Mutations in an antibody Fv modelled against a STAS domain protein

The starting design was an antibody Fv set against a STAS domain-containing protein from Pseudomonadota. All structures and outcomes here were predicted by a model, and no binding was measured.

Target: MTQNEGNLRVIRQTNQNIVIMEGMLDHEFARSLVPLAEKLTPPIIFDASRVSLITAAGSRVLLAFYQHFGVKPVLLNASPNILDVLKLTGTINYITLANDQPSLLGSTAK

Starting design: VH: QVQLQQSGAEVMKPGASVKISCKGTGYGFINYPIEWVKQRPGHGLERIGEIDMLFDETNYNEKFRGKATFTADKSSKTAYMQLSSLTSEDSAVYYCARRSEDTKALGYWGQGTSVTVSS VL: DVLMTQTPLSLPVSLGDQASISCRSSQSLLTLFGKNNLEWYLQKPGQSPKLLIYKASNRASGVPDRFSGSGSGTDFTLKISRVEAEDLGVYYCFQSITLNQTFGGGTKLEIK

Here is the predicted structure of the unmutated complex.
């Protein structure tokens, strides 16, 4: 199921939820991610391939997804500048980094 | 009917290693980390760390780095914790646990495995 | 590491008494989603721990309404309005806001 909300799009798949993000993950964009914590379940994949910049507020919201679910969200295709912010804020320790779409699955039974 | 079934009690000599198991049934085993908790008599509960089978990632509380090693066998749906260089301070009951979907808290616990290190 | 300090360490009660257990954390447990990552567990003699309260104030399924959790930030309280024999055991608070998640030292609820 795909859901368009401003600079993001949510794709629900059998065994994962993919949040495709675009633009700057700033304070306002970070606010738009907050409702997803109530709508989605892990694993949650934040696709950053179209994200140009992340602020401290954006970094904190990714950390909050870990805190909410007790499971590290995946950040897919983050650029080096995004990784630098995540390192500086300490958020990098609370996320799983990936490039290319990770196979999700776990051996989820039908 | 999530169940976490642990291996039986172990009596070990100082300096040995022991490996205890936790089999998870009634759910998609790989989809939730298995967490490990230590309880010495009179010392309460201590979280050791976790293994995430989906991403093959382990996280250890600093106190247990070098003491505990987590592995898993995805095909048998079993997580393992190995304790190395055993001392009397490793004598404890060890629990495996898993978070529940609705609470996000440790809602499922194994029955515990007693490890006794006798000198 | 987040230090979790429980008081008292031992709480002798008579059946039917009110009981109150305090938990203090060295860091705020409040997330951006407005929830506190604080849990309460009861371990009855000879049993595995059982979840009582999650997100500081929500009762887990099957937990009687005589149990209530409250607090925010760094100060949290578990209350039992009328202690019953089945409530005896050791109570632990637990923070899950960091990777190095930690329990409090425990509070033993026992008969006077």
């Amino acid at each position: 199921m795909t859901q368009n909300e401003g600079n993001l799009r949510v794709i629900r798949q059998t065994n994962q939820n993919i949040v495709i993000m675009e633009g700057m993950l700033d304070h306002e964009f970070a606010r738009s991610l907050v409702p997803l914590a109530e709508k989605l379940t892990p694993p949650i994949i934040f696709d950053a391939s179209r994200v140009s910049l992340i602020t401290a507020a954006g970094s904190r919201v990714l950390l909050a997804f870990y805190q909410h679910f007790g499971v590290k969200p995946v950040l897919l295709n983050a650029s080096p500048n995004i990784l630098d912010v995540l390192k500086l804020t300490g958020t990098i320790n609370y996320i799983t980094l990936a490039n290319d779409q990770p196979s999700l699955l776990g051996s989820t039974a039908k | 009917q999530v169940q976490l079934q642990q291996s039986g009690a172990e009596v070990m000599k100082p300096g040995a290693s022991v490996k205890i198991s936790c089999k998870g049934t009634g759910y998609g085993f790989i989809n939730y980390p298995i967490e490990w908790v230590k309880q010495r008599p009179g010392h309460g509960l201590e979280r050791i760390g976790e293994i995430d089978m989906l991403f093959d990632e382990t996280n250890y509380n600093e106190k247990f780095r070098g003491k505990a090693t987590f592995t898993a066998d995805k095909s048998s749906k079993t997580a393992y914790m190995q304790l190395s260089s055993l001392t009397s301070e490793d004598s404890a009951v060890y629990y495996c646990a898993r978070r529940s979907e609705d609470t996000k808290a440790l809602g499922y616990w194994g029955q515990g495995t007693s490890v006794t290190v006798s000198s | 590491d987040v230090l979790m300090t429980q008081t008292p360490l031992s709480l002798p009660v008579s059946l039917g008494d009110q009981a109150s257990i305090s938990c203090r954390s060295s860091q705020s447990l409040l997330t951006l989603f407005g929830k506190n990552n604080l849990e309460w567990y009861l371990q009855k003699p000879g049993q595995s721990p059982k979840l009582l309260i999650y997100k500081a104030s929500n009762r887990a399924s099957g937990v009687p309404d005589r149990f209530s959790g409250s607090g925010s930030g760094t100060d949290f309280t578990l209350k039992i309005s009328r202690v019953e024999a089945e409530d005896l055991g050791v109570y632990y608070c637990f923070q899950s806001i960091t990777l190095n998640q930690t329990f409090g030292g425990g509070t033993k609820l026992e008969i006077k």

Residues are numbered sequentially along each chain, and those not marked heavy-chain or light-chain belong to the target. Light-chain CDR-L1 lay across a helical face that included Val34, Ala37 and the stretch from Arg60 to His68, while CDR-L3 met Tyr66, Gln67 and Tyr94. Heavy-chain CDR-H3 rested on Phe69 and Gly70, and CDR-H2 reached Pro43, Lys72, Val74 and Thr96.

1. The first mutant was light-chain Phe33Val/Leu99Tyr. Light-chain Phe33 had packed against Val34, Ala37, Ala64, Phe65 and His68, and light-chain Leu99 against Tyr66, Lys72, Asn93 and Tyr94. By the model, the mutant was far less likely to bind. It had no reliable pose from which to read new contacts. Valine may have underfilled one site or tyrosine crowded the other, but the pair could not separate these effects.

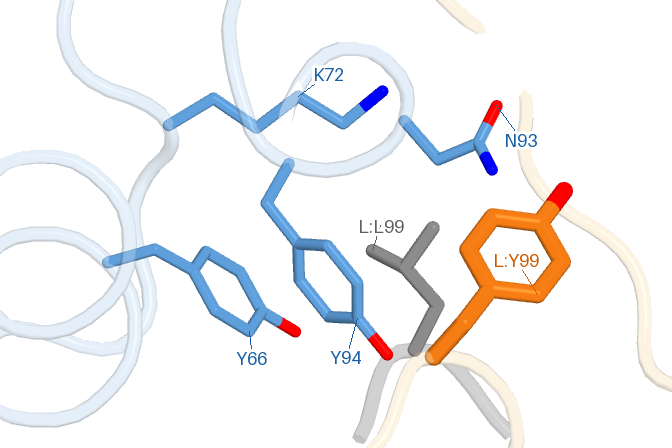
Light-chain Leu99Tyr, laid onto the earlier pose, is shown with Tyr66, Lys72, Asn93 and Tyr94, with the old side chain gray, the new one orange and target residues blue. The close-ups each come from a single predicted structure, whose polar contacts are dashed; the description keeps to bonds found in a majority of the models.

2. Light-chain Gln101Lys replaced a CDR-L3 residue that hydrogen-bonded to Tyr66. Predicted binding was essentially unchanged, and the starting design remained the working design. The lysine only grazed Tyr66 and Gly70, suggesting that the lost hydrogen bond had contributed little.

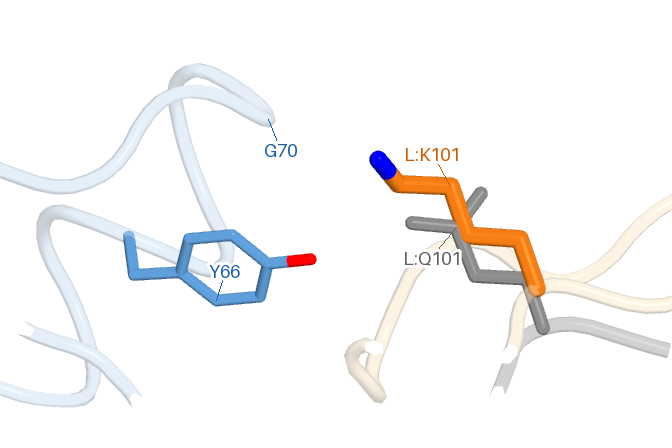
Light-chain Gln101Lys is shown beside Tyr66 and Gly70.

3. Heavy-chain Phe55Tyr was combined with light-chain Gln101Lys. The phenylalanine had lain on the strand residues Val74 and Thr96, and the glutamine had bonded to Tyr66. This mutant outperformed the start by a wide margin in silico and became the working design. The tyrosine kept both contacts, the lysine brushed Tyr66, and heavy-chain Lys104 gained packing on His68. Since the lysine substitution alone had been neutral, the tyrosine probably drove the gain. Its hydroxyl may suit a partly polar surface, although no new hydrogen bond appeared to support this.

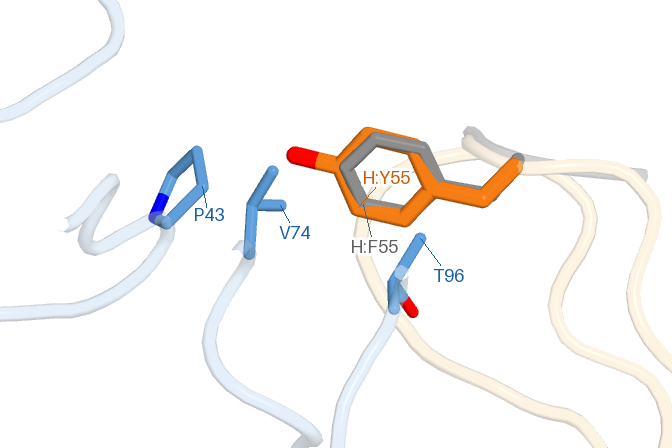
Heavy-chain Phe55Tyr is shown with Pro43, Val74 and Thr96.

4. Heavy-chain Arg99Asp reversed the charge of a CDR-H3 residue that by now only skimmed Gly70. The modelled interaction got weaker, and the mutation was dropped. The aspartate found no stable contact, and heavy-chain Lys104 lost its packing on His68. A short, charged side chain probably offered little to this uncharged stretch of target loop.

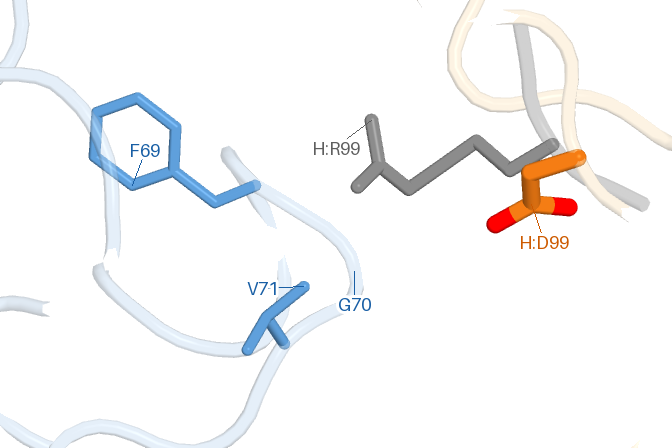
Heavy-chain Arg99Asp is shown near Phe69, Gly70 and Val71.

5. Light-chain Leu32Gln altered a CDR-L1 residue that packed on Arg60, Val61 and Ala64. It was computed to be unfavorable and was not kept. The glutamine stayed against Arg60 and hydrogen-bonded to its backbone, while heavy-chain Pro33 gained contact with Val71. Packing on Val61 and Ala64 was lost, however, and one neutral hydrogen bond apparently did not make up for it.

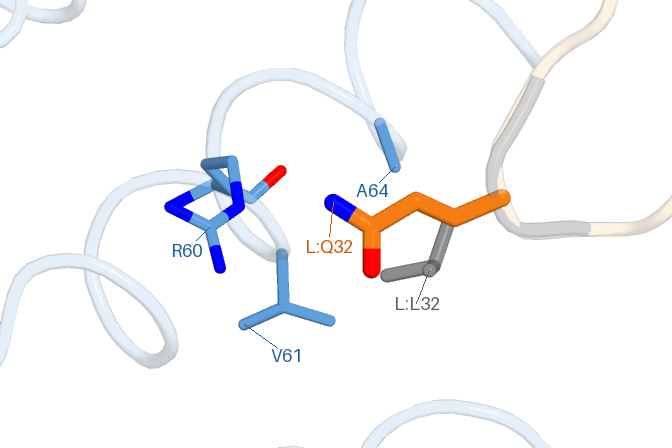
Light-chain Leu32Gln is shown with Arg60, Val61 and Ala64.

6. Heavy-chain Glu57Leu replaced a residue that formed a salt bridge with Lys72 and both hydrogen-bonded to and packed on Thr96. Predicted binding was sharply reduced, so the glutamate stayed. The model could no longer place the Fv with confidence. Leucine can form neither polar interaction, which suggests that the carboxylate helped anchor CDR-H2.

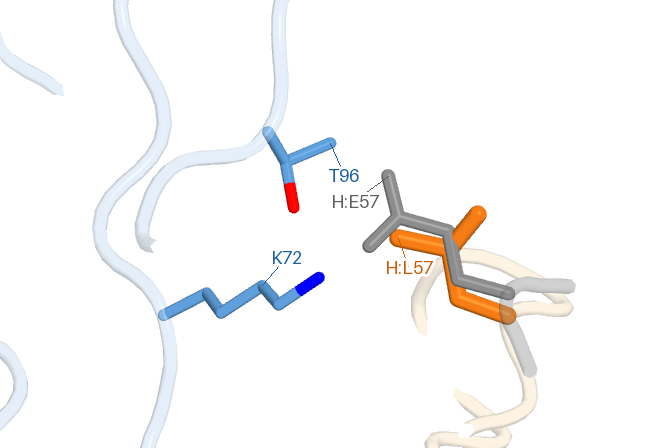
Heavy-chain Glu57Leu is shown with Lys72 and Thr96.

7. Light-chain Ser96Ala/Lys101Pro changed two CDR-L3 residues, a serine with no steady target contact and a lysine in marginal contact with Tyr66. The mutant underperformed badly in silico and was set aside. The alanine grazed Gln67 and the proline made no lasting contact. Heavy-chain Pro33 gained packing on Val71, and light-chain Thr98 a backbone hydrogen bond to Tyr66. These contacts did not explain the loss. Proline's rigid backbone or removal of the serine hydroxyl may have disturbed the loop.

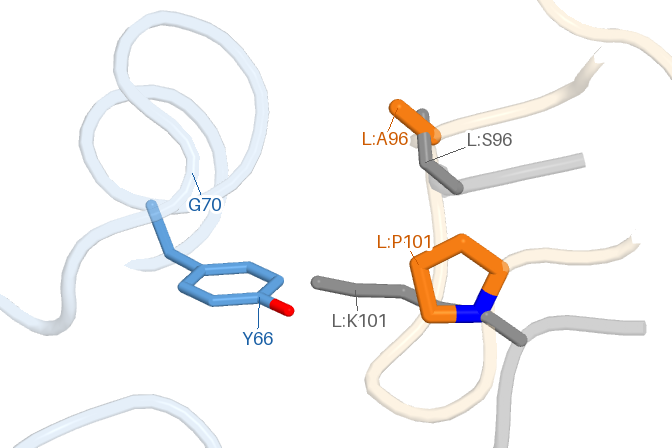
Light-chain Lys101Pro and Ser96Ala are shown near Tyr66 and Gly70.

8. Heavy-chain Arg99Leu was paired with light-chain Leu32Glu. The arginine had scarcely reached Gly70, while the light-chain leucine had covered Arg60, Val61 and Ala64. The model rated this mutant more likely to bind, and it became the working design. The new heavy-chain leucine packed on Gly70, and heavy-chain Pro33 on Val71. The glutamate formed salt bridges with Arg31 and Arg60, a hydrogen bond to His27 and a backbone hydrogen bond with Arg31, while still packing on Arg60 and Ala64. Both changes looked complementary, one putting a nonpolar group on an exposed glycine and the other an acid between arginines, but neither was tested alone.

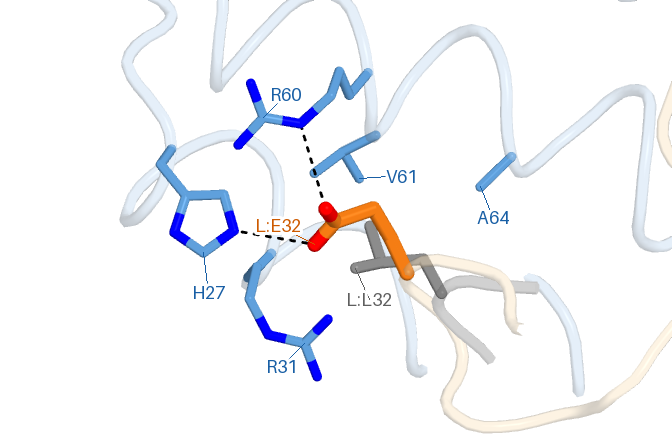
Light-chain Leu32Glu is shown among His27, Arg31, Arg60, Val61 and Ala64.

9. The next mutant joined heavy-chain Asp56Gly with light-chain Glu32Leu. The aspartate had no stable target contact, whereas the glutamate engaged His27, Arg31, Arg60 and Ala64. Predicted binding stayed about level, and the working design was retained. The glycine made no steady contact, and the leucine packed on Arg60 and Ala64 without the polar bonds. Light-chain Thr98 gained a backbone hydrogen bond to Tyr66, and light-chain Leu99 packing on Lys72. Unless the glycine masked a loss, leucine served about as well as glutamate here, hinting that heavy-chain Arg99Leu mattered more in mutant 8.

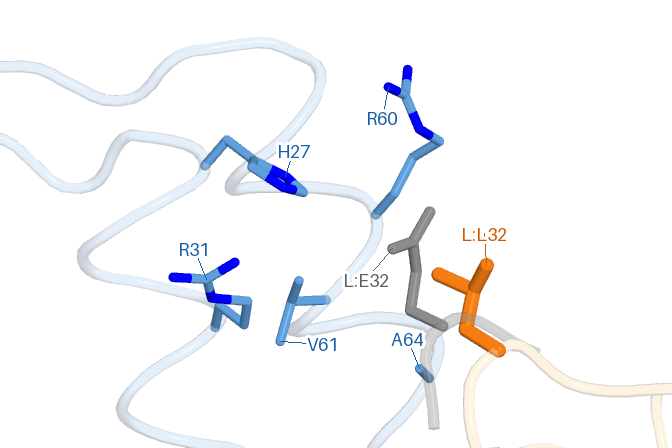
Light-chain Glu32Leu is shown with His27, Arg31, Arg60, Val61 and Ala64.

10. Light-chain Phe33Val/Thr98Asn changed the ring lying on Val34, Ala37, Ala64, Phe65 and His68, together with a threonine at the fringe of Tyr66 and Tyr94. The modelled interaction weakened, and neither mutation was kept. The asparagine packed on Tyr94, but the valine no longer reached Val34 or Phe65. Light-chain Glu32 lost both bonds to Arg31, while light-chain Lys35 gained a salt bridge with Glu38. The lost packing was a plausible cause, though the asparagine could have contributed.

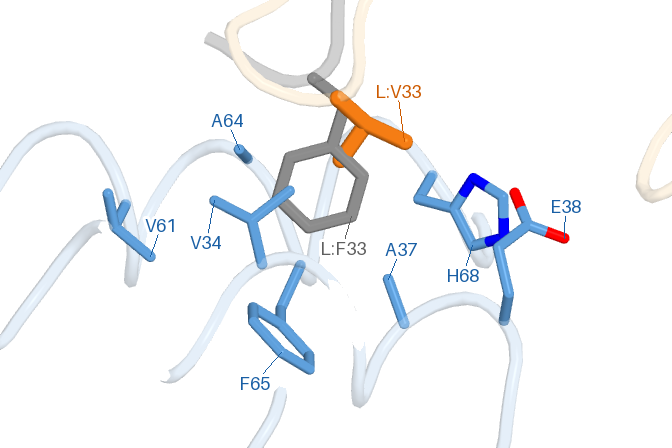
Light-chain Phe33Val is shown with Val34, Ala37, Glu38, Val61, Ala64, Phe65 and His68.

11. Heavy-chain Pro33Ala and light-chain Ile97Val trimmed two side chains. The proline had rested on Val71, and the isoleucine had packed on Gln67 and hydrogen-bonded to it through its own backbone. The pair was computed to be strongly unfavorable and was discarded. The pose shifted, the alanine lost Val71, and the valine kept only the packing. Heavy-chain Leu99 left Gly70, heavy-chain Lys104 moved from His68 to Thr41, and light-chain Glu32 lost its backbone bond with Arg31. New contacts from heavy-chain Asn31 to Asn15 and light-chain Lys35 to His68 evidently did not compensate. Either original residue may have helped seat the Fv.

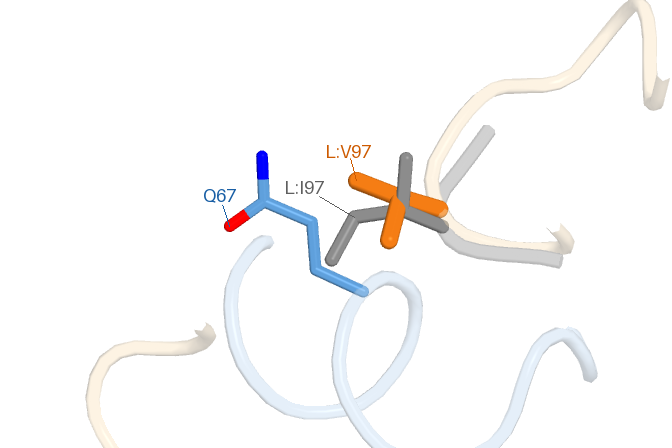
Light-chain Ile97Val is shown at Gln67, with the old binder laid onto the new pose.

12. Light-chain Phe33Val was made alone, again removing the ring from the patch around Val34, Ala64 and Phe65. It underperformed the working design in silico, so phenylalanine stayed. As in mutant 10, the valine reached only Ala37, Ala64 and His68, light-chain Glu32 lost its bonds to Arg31, and light-chain Lys35 paired with Glu38. This mutation was therefore enough to cause a predicted loss, probably because valine was too small to span the patch between the helices.

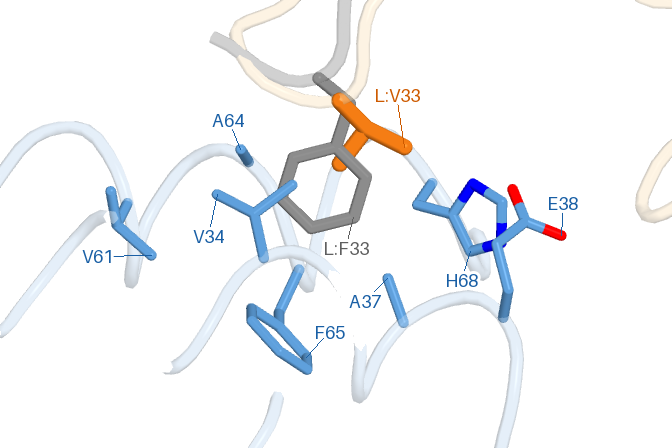
The single mutation light-chain Phe33Val is shown with Val34, Ala37, Glu38, Val61, Ala64, Phe65 and His68.

13. Heavy-chain Leu54Arg changed a CDR-H2 residue that had touched Pro43 at the start but had no steady contact in the working design. Predicted binding improved, and the mutation was carried forward. The arginine packed on Pro43 without forming a salt bridge, so its longer reach was the likeliest explanation.

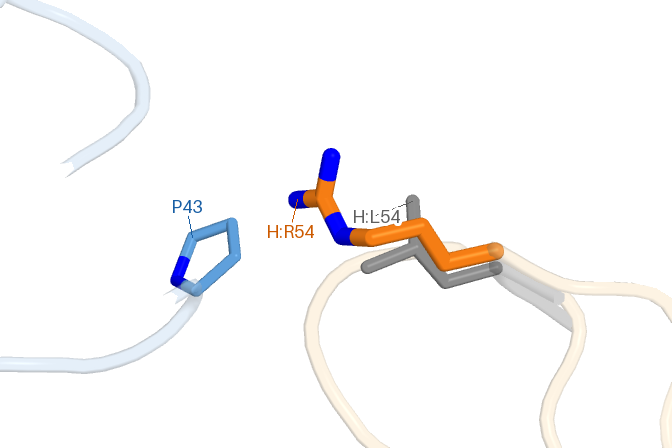
Heavy-chain Leu54Arg is shown beside Pro43.

14. Heavy-chain Glu101His was combined with light-chain Lys55Leu. The glutamate had just brushed Thr41, and the lysine had hydrogen-bonded to the backbone of Gln67 and His68. By the model, this mutant was less likely to bind, and it was not adopted. The histidine packed on Thr41, but the leucine made no stable contact. Heavy-chain Lys104 also lost packing on His68, as did light-chain Asn37 on Gln67. A lysine amine suits the exposed carbonyls at a helix end, so its removal was the more plausible cause, though it was not isolated.

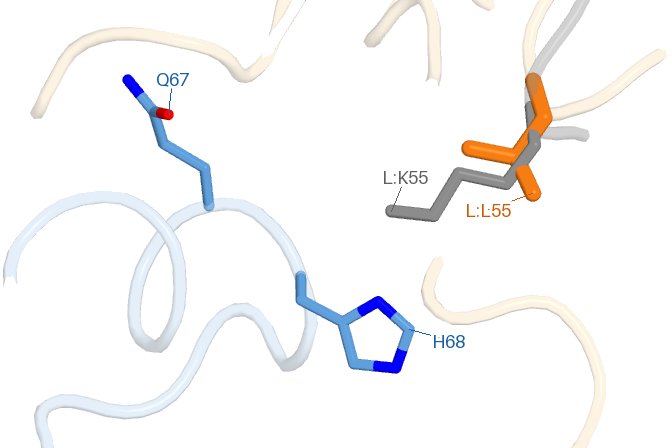
Light-chain Lys55Leu is shown with Gln67 and His68.

The best design was mutant 13, which carried heavy-chain Leu54Arg/Phe55Tyr/Arg99Leu and light-chain Leu32Glu/Gln101Lys. It far outperformed the start in silico, with a confidently predicted interface.

Final design: VH: QVQLQQSGAEVMKPGASVKISCKGTGYGFINYPIEWVKQRPGHGLERIGEIDMRYDETNYNEKFRGKATFTADKSSKTAYMQLSSLTSEDSAVYYCARLSEDTKALGYWGQGTSVTVSS VL: DVLMTQTPLSLPVSLGDQASISCRSSQSLLTEFGKNNLEWYLQKPGQSPKLLIYKASNRASGVPDRFSGSGSGTDFTLKISRVEAEDLGVYYCFQSITLNKTFGGGTKLEIK

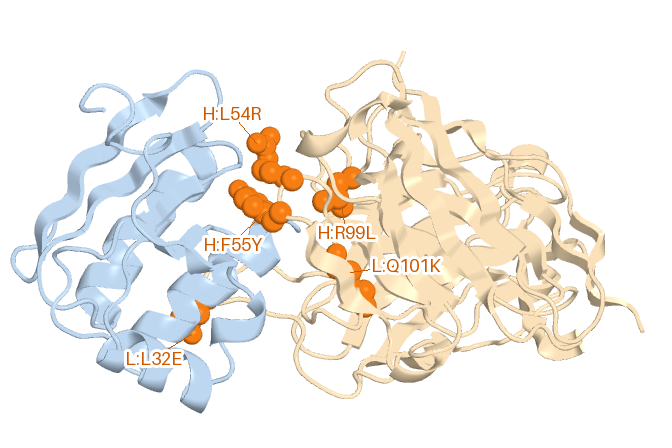
The whole final complex is shown with the target pale blue, the binder pale orange and the side chains that differ from the start as orange spheres.

The predictions favored a binder that combined nonpolar packing with a few polar anchors. The clearest preferences were an acid at heavy-chain 57 for Lys72 and Thr96, and a large hydrophobic ring at light-chain 33 for the patch between Val34 and Phe65. Tyrosine was favored at heavy-chain 55 over Val74 and Thr96, as was a long arginine at heavy-chain 54 beside Pro43. Light-chain 32 appeared to accept either leucine's packing or glutamate's charge pairing near Arg60. Evidence from paired mutations was less certain, but pointed to leucine at heavy-chain 99 over Gly70, lysine at light-chain 55 for the Gln67 and His68 backbone, and keeping heavy-chain Pro33 and light-chain Ile97 and Leu99. The predictions argued against replacing the polar anchors with leucine, shrinking the packing residues, and placing aspartate at heavy-chain 99, glutamine at light-chain 32 or, tentatively, proline at light-chain 101.